A nanobody against a GntR family transcriptional regulator

The binder covers a surface near the C-terminus of a GntR family DNA-binding transcriptional regulator from Actinomycetes. Two helical segments, joined by a proline-containing loop, present leucines and alanines among arginines and aspartates. All structures and outcomes here are computed, and no affinity has been measured.

Target sequence: MPRVTLVPNIRPVHLPEARQAIPHVHAYLRECILDGTLKPGTKLSQVSLARQLGISRTPLREVLRMLQEEGLVEIEPNQRTRVAGLDPQELDDIYATRILQETLALSMTIGGFGSGLRDEAERLLATLRAAAKDGDFTAWFAAHGDYHRLLTSGAGEAMQRRLRVLADRTIRYIRIYQLSEPDDWQTVGDEEHARILEALVAGDERAALSGMGRHLARTALRVLGDCAPDYAPVAVPHALALIDRD

Starting nanobody: QVQLVESGGGLVQTGGSLRLSCAASGRFFEFLNVGWFRQAPGKEREFVSSIRFDGSKTFYANSVKGRFTISRDNAKNTVYLQMNSLKAEDTAVYYCAASNRGSVRLIGPSYYDYWGQGTQVTVSS

Predicted complex (target, then binder):
Amino acid sequence: MPRVTLVPNIRPVHLPEARQAIPHVHAYLRECILDGTLKPGTKLSQVSLARQLGISRTPLREVLRMLQEEGLVEIEPNQRTRVAGLDPQELDDIYATRILQETLALSMTIGGFGSGLRDEAERLLATLRAAAKDGDFTAWFAAHGDYHRLLTSGAGEAMQRRLRVLADRTIRYIRIYQLSEPDDWQTVGDEEHARILEALVAGDERAALSGMGRHLARTALRVLGDCAPDYAPVAVPHALALIDRD
Amino acid sequence: QVQLVESGGGLVQTGGSLRLSCAASGRFFEFLNVGWFRQAPGKEREFVSSIRFDGSKTFYANSVKGRFTISRDNAKNTVYLQMNSLKAEDTAVYYCAASNRGSVRLIGPSYYDYWGQGTQVTVSS
């Protein structure tokens, strides 16, 4: 048998039918990329992956194309595929945009923040804390996303859609780098989420907007420091200064 | 702009202790990493220790590891360097510096954008 260069940490998937191969393999590989099982820059040999996954190359090519459209893999000129690298300038720009747009959306939410939204926000924070205690990071990220979406729910639908796209583009950076470090990010993040909610309940718009902006900035700067130690952030500091004018 | 002012230097005997403070004024100091550097006469500034903006990571030069402890209090906009078991070779002007770059392992002075004026530490036998 010829030597086969295996893709690290990939296990066979059990597929009941061939028609289900694409969505099943897509979900599996996407999760592997997002949780760091497949690290940035990992070569994704189509021959090796097909063998390891127990599928033919045709459905695998479609899965890789879907991952490319999502920004999770790169296809090079010679058809070689790799897990997409990390781009610190892109991350800086995305978080700066999120700071400005999420604080705008939060300001549009404050006026309608009543007991129903308060109760749901408290439920989501309790869910976050339980997931953190259990080490269930998939549940944590889902509840975290729902919390941010609740706090931006007063914005128009087009703005909410753009915010979701931006947030999705940052998920792999957070999952790869936050999970590989000491677990103080959960404690600090929880305190920040709670302070934002306290400000909303008190009707303190300035505190809520500053709290959200500082929360996003802290997250960005931690990830940038871990993934690009020589990079000097530009966009995030500008965005923070614009929303925190004291 | 952040302005940094060191204090706590002085004359101390070998084996003694000093605590340096770096007080910051200006905005967003809680998002800057802080390093301590020192410079003896005729020598280049050398890295001593650094601390991440959120206090979660620290880094030490080998010559001071185990003897020096860096800490920060962001509510007071202040970083501390506790120096124990001082040796003659610790004699230098000590500088506090701040960087918007994220790693505590950046030991080159060129990575730091804000600098204090320095405080003299003299260790005598």

Numbering runs sequentially along each chain rather than following an antibody scheme. The nanobody's CDR1 lies against the helices, CDR2 sits by the target's Arg222 and Asp226, and CDR3 meets the loop. All mutations are in the binder, and each mutant is compared with its parent, the best design so far.

The first mutant pairs Asn100Ser with Ser103Asn in CDR3. Asn100 lies against the target's Ala232 and Pro233, hydrogen bonding to the latter's backbone, while Ser103 rests on Pro229. My guess from the model is that the pair weakens binding. The mutant cannot be placed reliably on the target. The shorter serine may miss that hydrogen bond, but either mutation could be responsible.

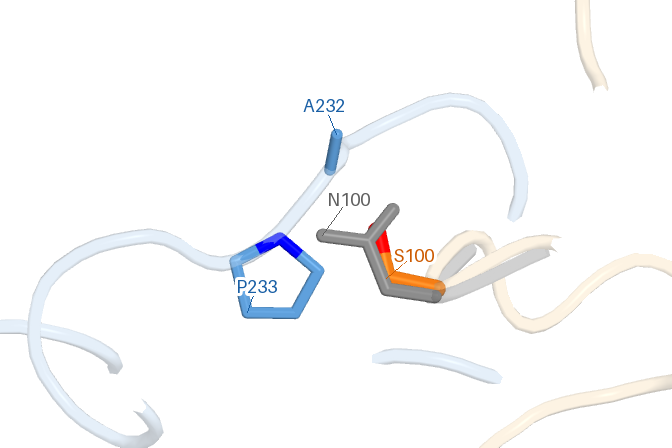
Asn100Ser beside the target's Ala232 and Pro233, with the old side chain gray, the new one orange and target residues blue. Each close-up shows one of several predicted models, with close polar atoms joined by dashes; the text goes by what most predictions agree on, which may be fewer bonds.

Arg52Tyr and Lys57Leu alter CDR2. Both original residues form salt bridges with the target's Asp226; Lys57 also reaches Glu181, and Arg52 lies against the like-charged Arg222. What the pair produces is much weaker predicted binding. No convincing complex emerges, plausibly because neither replacement can pair with an acidic side chain.

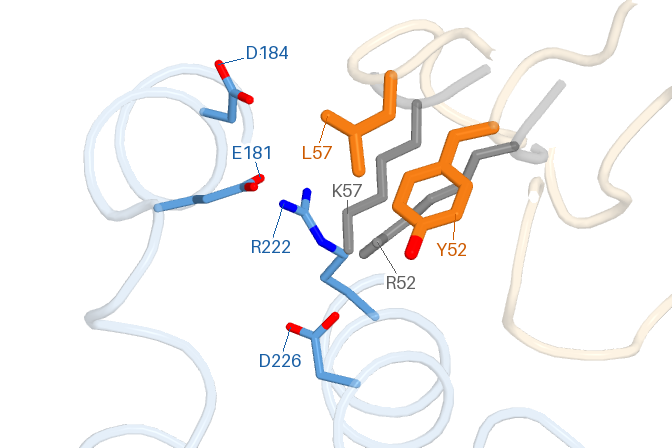
Arg52Tyr and Lys57Leu with the target's Glu181, Asp184, Arg222 and Asp226.

Phe28Val changes a CDR1 ring that sits against the target's Arg214, Leu240, Ala241 and Asp244. If we introduce it, we expect looser binding. The binding mode becomes uncertain, and I suspect valine is too short to reach across this patch.

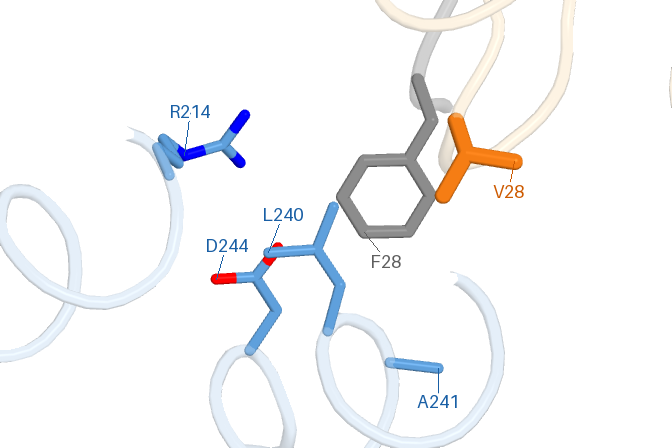
Phe28Val with the target's Arg214, Leu240, Ala241 and Asp244.

Ser103Lys replaces the serine resting on the target's Pro229. If it is introduced, binding is predicted to weaken. There is no dependable structure to inspect, but a long, flexible side chain may fit poorly against the loop, even with the target's Asp230 nearby.

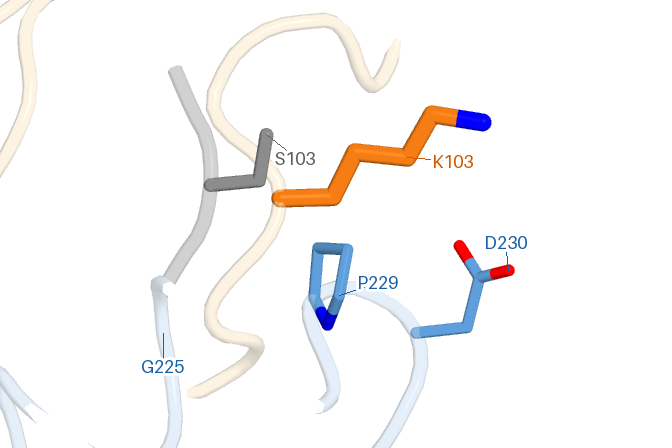
Ser103Lys with the target's Gly225, Pro229 and Asp230.

Ser103Tyr puts a ring at the same contact with Pro229. The computed result suggests that it weakens binding. Aromatic rings often stack well on proline, but this mutant finds no clear placement, so there may be too little room.

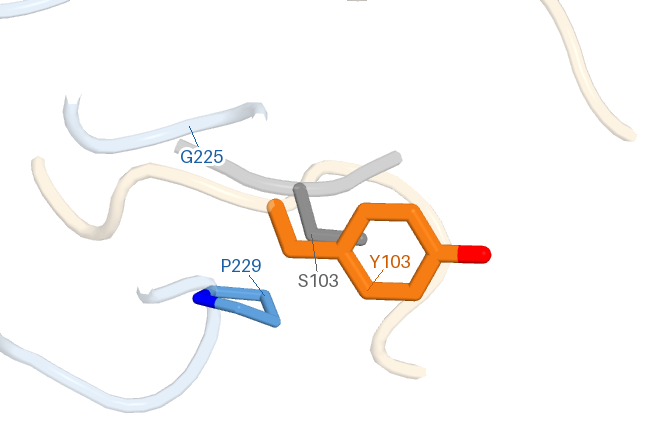
Ser103Tyr with the target's Gly225 and Pro229.

Gly102Thr comes with Ser103Arg. The glycine only grazes the target's Gly225, Pro229 and Tyr231, and the serine again sits on Pro229. Together they produce weaker predicted binding. The complex is unresolved; arginine may share lysine's difficulty, though threonine's part cannot be separated.

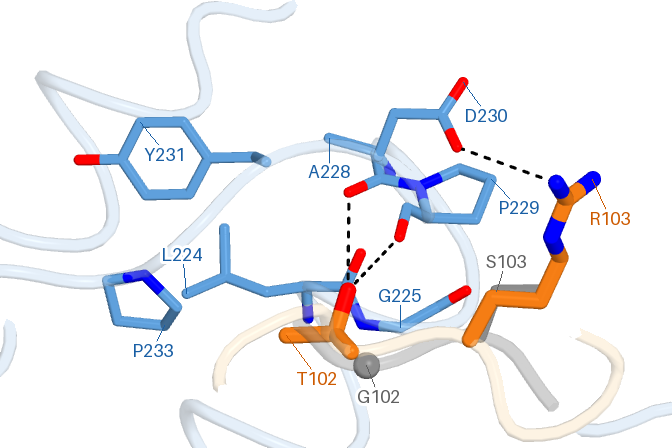
Gly102Thr and Ser103Arg beside the target's Leu224, Gly225, Pro229, Tyr231 and neighbors.

Arg101Thr and Leu106Asn also lie in CDR3. Arg101 contacts the target's Asp230 and Ala232 and hydrogen bonds to the Asp230 backbone, while Leu106 leans on Pro229. With both mutations, we expect steady binding. The new residues merely brush the loop, the binder's Arg52 stops packing against Arg222, and its Arg27 gains a salt bridge to the target's Asp246. Either the lost contacts matter little or the gain offsets them.

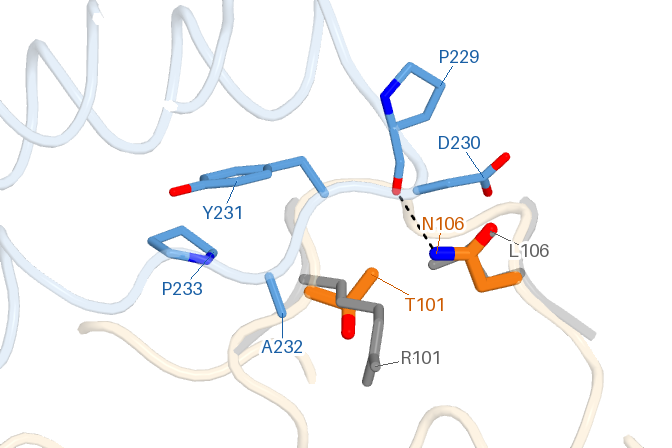
Arg101Thr and Leu106Asn along the target's Pro229 to Pro233.

Phe31Pro is combined with Gly102Ala. Phe31, in CDR1, lies across the target's Arg214, Ala217, Arg218, Leu221 and Leu240, whereas Gly102 scarcely meets the loop. If these are introduced, predicted binding weakens sharply. No trustworthy arrangement is found. Proline removes a broad hydrophobic contact and constrains the backbone, making it my main suspect, although it is not tested alone.

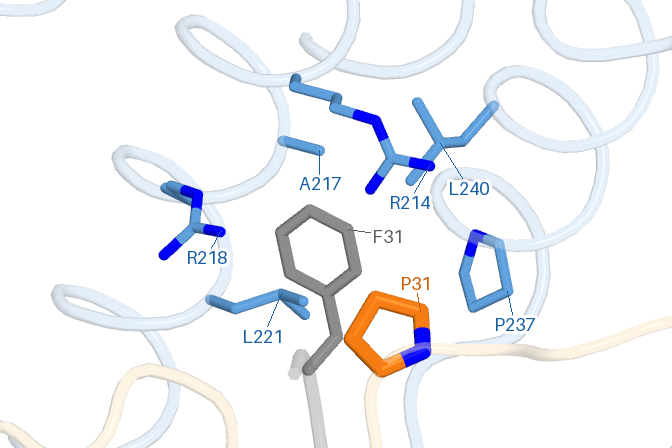
Phe31Pro with the target's Arg214, Ala217, Arg218, Leu221, Pro237 and Leu240.

Arg101Phe replaces the arginine that contacts the target's Asp230 and Ala232. My reading of the prediction is that it strengthens binding, and this mutant becomes the parent. The ring settles on a different patch, the target's Leu221, Pro237 and Leu240. The binder's Val104 now meets Gly225 and its Arg105 pairs with Asp230, while Asn100 loses its hydrogen bond to Pro233. Burying more nonpolar surface probably pays for the rearrangement.

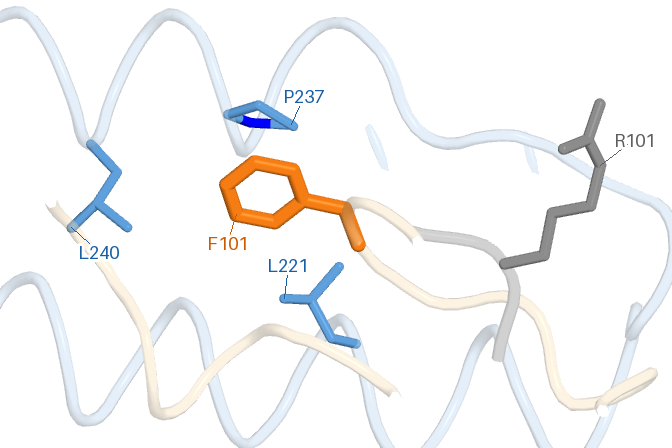
Arg101Phe with the target's Leu221, Pro237 and Leu240, the old binder overlaid on the new pose.

Phe53Tyr and Lys57Leu are made in this new parent, where Phe53 lies on the target's Leu221 and Arg222 and Lys57 pairs with Asp226. What they produce is weaker modelled binding. Tyr53 keeps Leu221 and hydrogen bonds to the Arg222 backbone, but Leu57 makes no lasting contact and the binder's Arg52 also lets go of Asp226. New contacts from Arg27 to the target's Asp244 and from Phe101 to Val236 apparently cannot make up for leaving Asp226 without those partners.

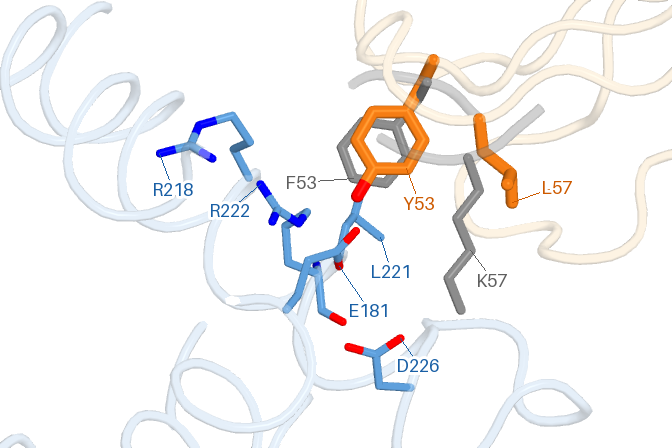
Phe53Tyr and Lys57Leu with the target's Glu181, Arg218, Leu221, Arg222 and Asp226.

Arg52Ile changes the arginine that pairs with the target's Asp226 close to Arg222. If we introduce it, the model shows looser binding. Isoleucine has no persistent contact with the target, suggesting that the salt bridge is worth more than relief from the neighboring positive charge.

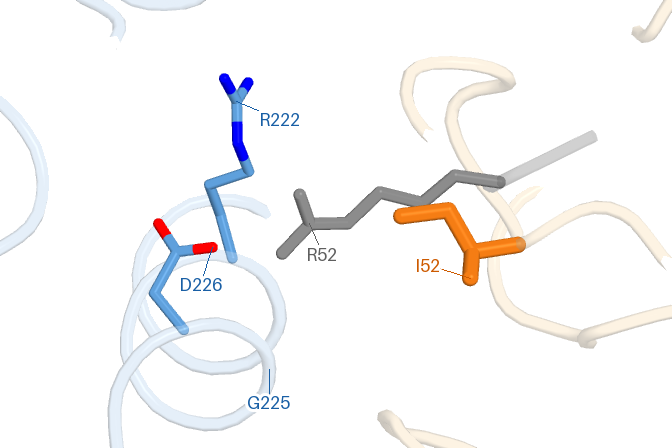
Arg52Ile with the target's Arg222, Gly225 and Asp226.

Arg105Ser replaces a CDR3 residue that lies on the target's Pro229 and Asp230 and forms a salt bridge with the latter. If it is introduced, binding is expected to stay about the same, so the parent stands. Serine only skims those residues. The bridge seems to add little, perhaps because water competes for it.

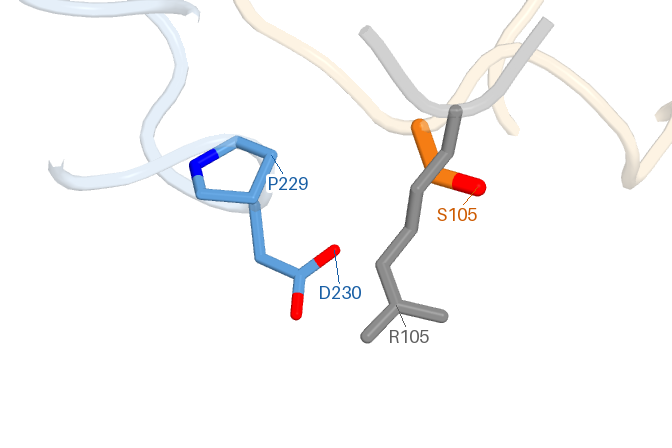
Arg105Ser with the target's Pro229 and Asp230.

Phe28Leu revisits the ring against the target's Arg214, Leu240, Ala241 and Asp244. My guess from the calculation is that it leaves binding essentially unchanged, and Phe28 stays. Leucine keeps Leu240 and Ala241, and the binder's Arg27 gains a salt bridge to Asp244. Phe101 shifts from Leu221 and Pro237 toward Asp230 and Ala232, and Val104 leaves Gly225. Leucine, longer than valine, apparently reaches the part of the patch that matters.

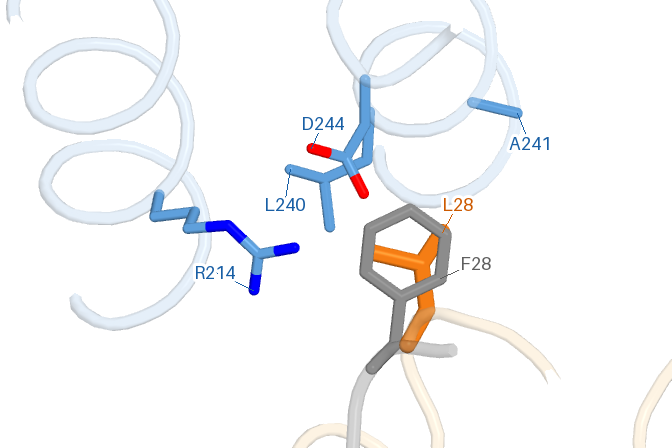
Phe28Leu with the target's Arg214, Leu240, Ala241 and Asp244.

Arg27Lys, Phe101Arg and Gly102Leu come together. Arg27 hydrogen bonds to the backbone of the target's Asp244, Phe101 covers Leu221, Pro237 and Leu240, and Gly102 lightly touches Leu221, Gly225 and Pro233. The three produce tighter predicted binding and are carried forward. Lys27 lies against Asp244 and forms a salt bridge with it, while Leu102 nestles among Leu224, Gly225, Pro229 and Pro233. The restored Arg101 just grazes Ala232, and the Val104 contact and Arg105 salt bridge are lost. Leu102 may take over the hydrophobic anchoring from Phe101, with a reach that alanine and threonine lack, but no single mutation can be credited.

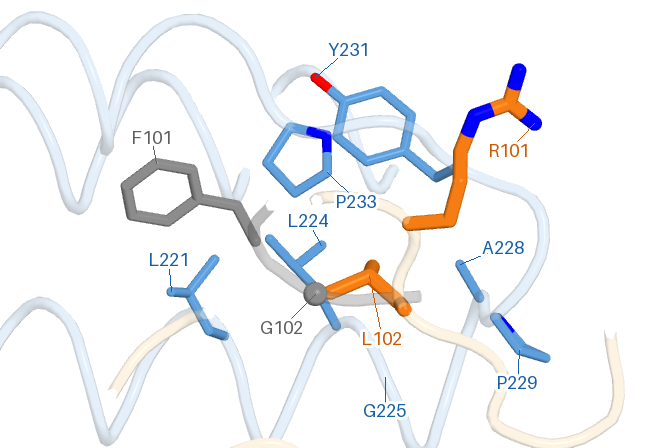
Gly102Leu and Phe101Arg beside the target's Leu221, Leu224, Gly225, Pro229, Pro233 and neighbors.

Phe28Asn is paired with Ser56Ala in CDR2. Phe28 still occupies its patch around the target's Leu240 and Ala241, while Ser56 hardly touches Asp184 and Arg222. If we introduce both, we expect much looser binding. Ala56 remains marginal, Asn28 finds no stable contact, and Lys27 loses Asp244, although the binder's Glu30 and Phe53 pick up Arg218. The likeliest cause is a polar amide facing a largely nonpolar patch.

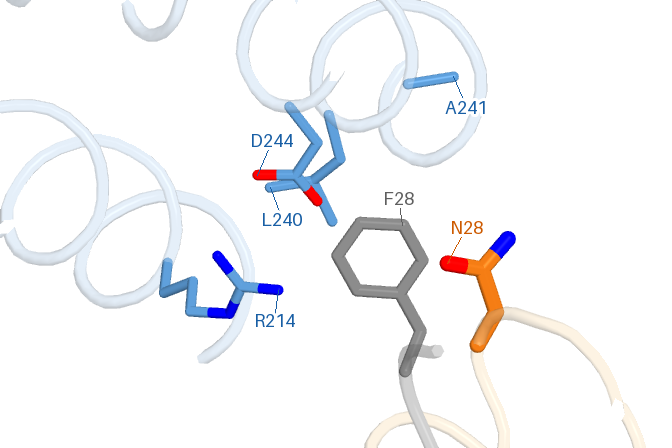
Phe28Asn with the target's Arg214, Leu240, Ala241 and Asp244.

Ser103Asn and Leu106Asn are made in the same parent, where Ser103 rests on the target's Pro229 and Leu106 has no consistent contact. With these introduced, binding is predicted to improve, and both are kept. Asn103 stays on Pro229, adds a backbone-to-backbone hydrogen bond with it, and hydrogen bonds to Asp230, which Asn106 only brushes. Lys57 loses its bridge to Asp226, and Leu102 comes off Pro229. The hydrogen bonds offer a reasonable explanation, though the mutations are not separated. Ser103Asn also appeared in the first, weaker mutant, so its value may depend on its neighbors.

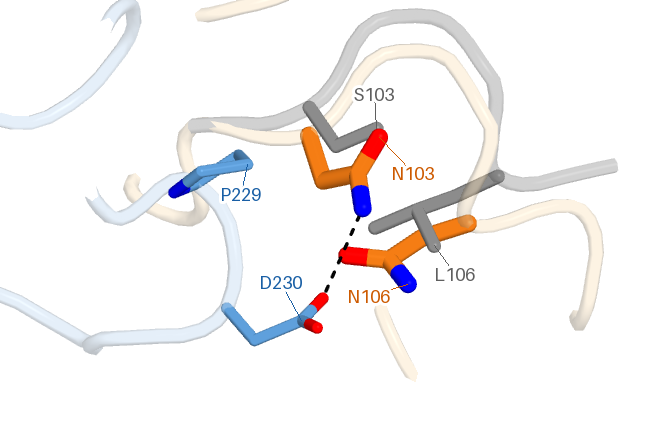
Ser103Asn and Leu106Asn with the target's Pro229 and Asp230.

This last mutant is the best overall, carrying Arg27Lys, Gly102Leu, Ser103Asn and Leu106Asn. It has a confidently modelled interface and is predicted to bind far better than the starting nanobody.

Final sequence: QVQLVESGGGLVQTGGSLRLSCAASGKFFEFLNVGWFRQAPGKEREFVSSIRFDGSKTFYANSVKGRFTISRDNAKNTVYLQMNSLKAEDTAVYYCAASNRLNVRNIGPSYYDYWGQGTQVTVSS

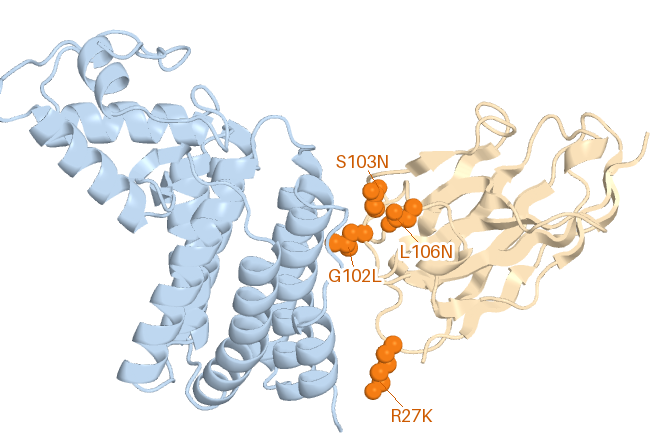
The final complex, with the target pale blue, the binder pale orange and side chains that differ from the start as orange spheres.

The predictions favor hydrophobic side chains against the target's helices: phenylalanine or leucine at binder position 28 for Leu240 and Ala241, with Phe31 and Phe53 retained over Leu221. They also favor a sizable hydrophobic residue in CDR3, either Phe101 or, as in the final design, Leu102 against Leu221, Leu224, Gly225 and Pro233.

Around these, the favored design matches charges, with the binder's Arg52 on Asp226, Lys27 on Asp244, Glu30 on Arg214 and Asp54 on Arg222, though only Arg52 is tested alone. Position 103 appears to suit a compact polar residue by the target's Pro229 and Asp230, while the arginine at 105 seems dispensable. The predictions argue against short or polar residues at 28, long or bulky ones at 103, losing the positive charge at 52 and, less certainly, proline at 31 or leucine at 57.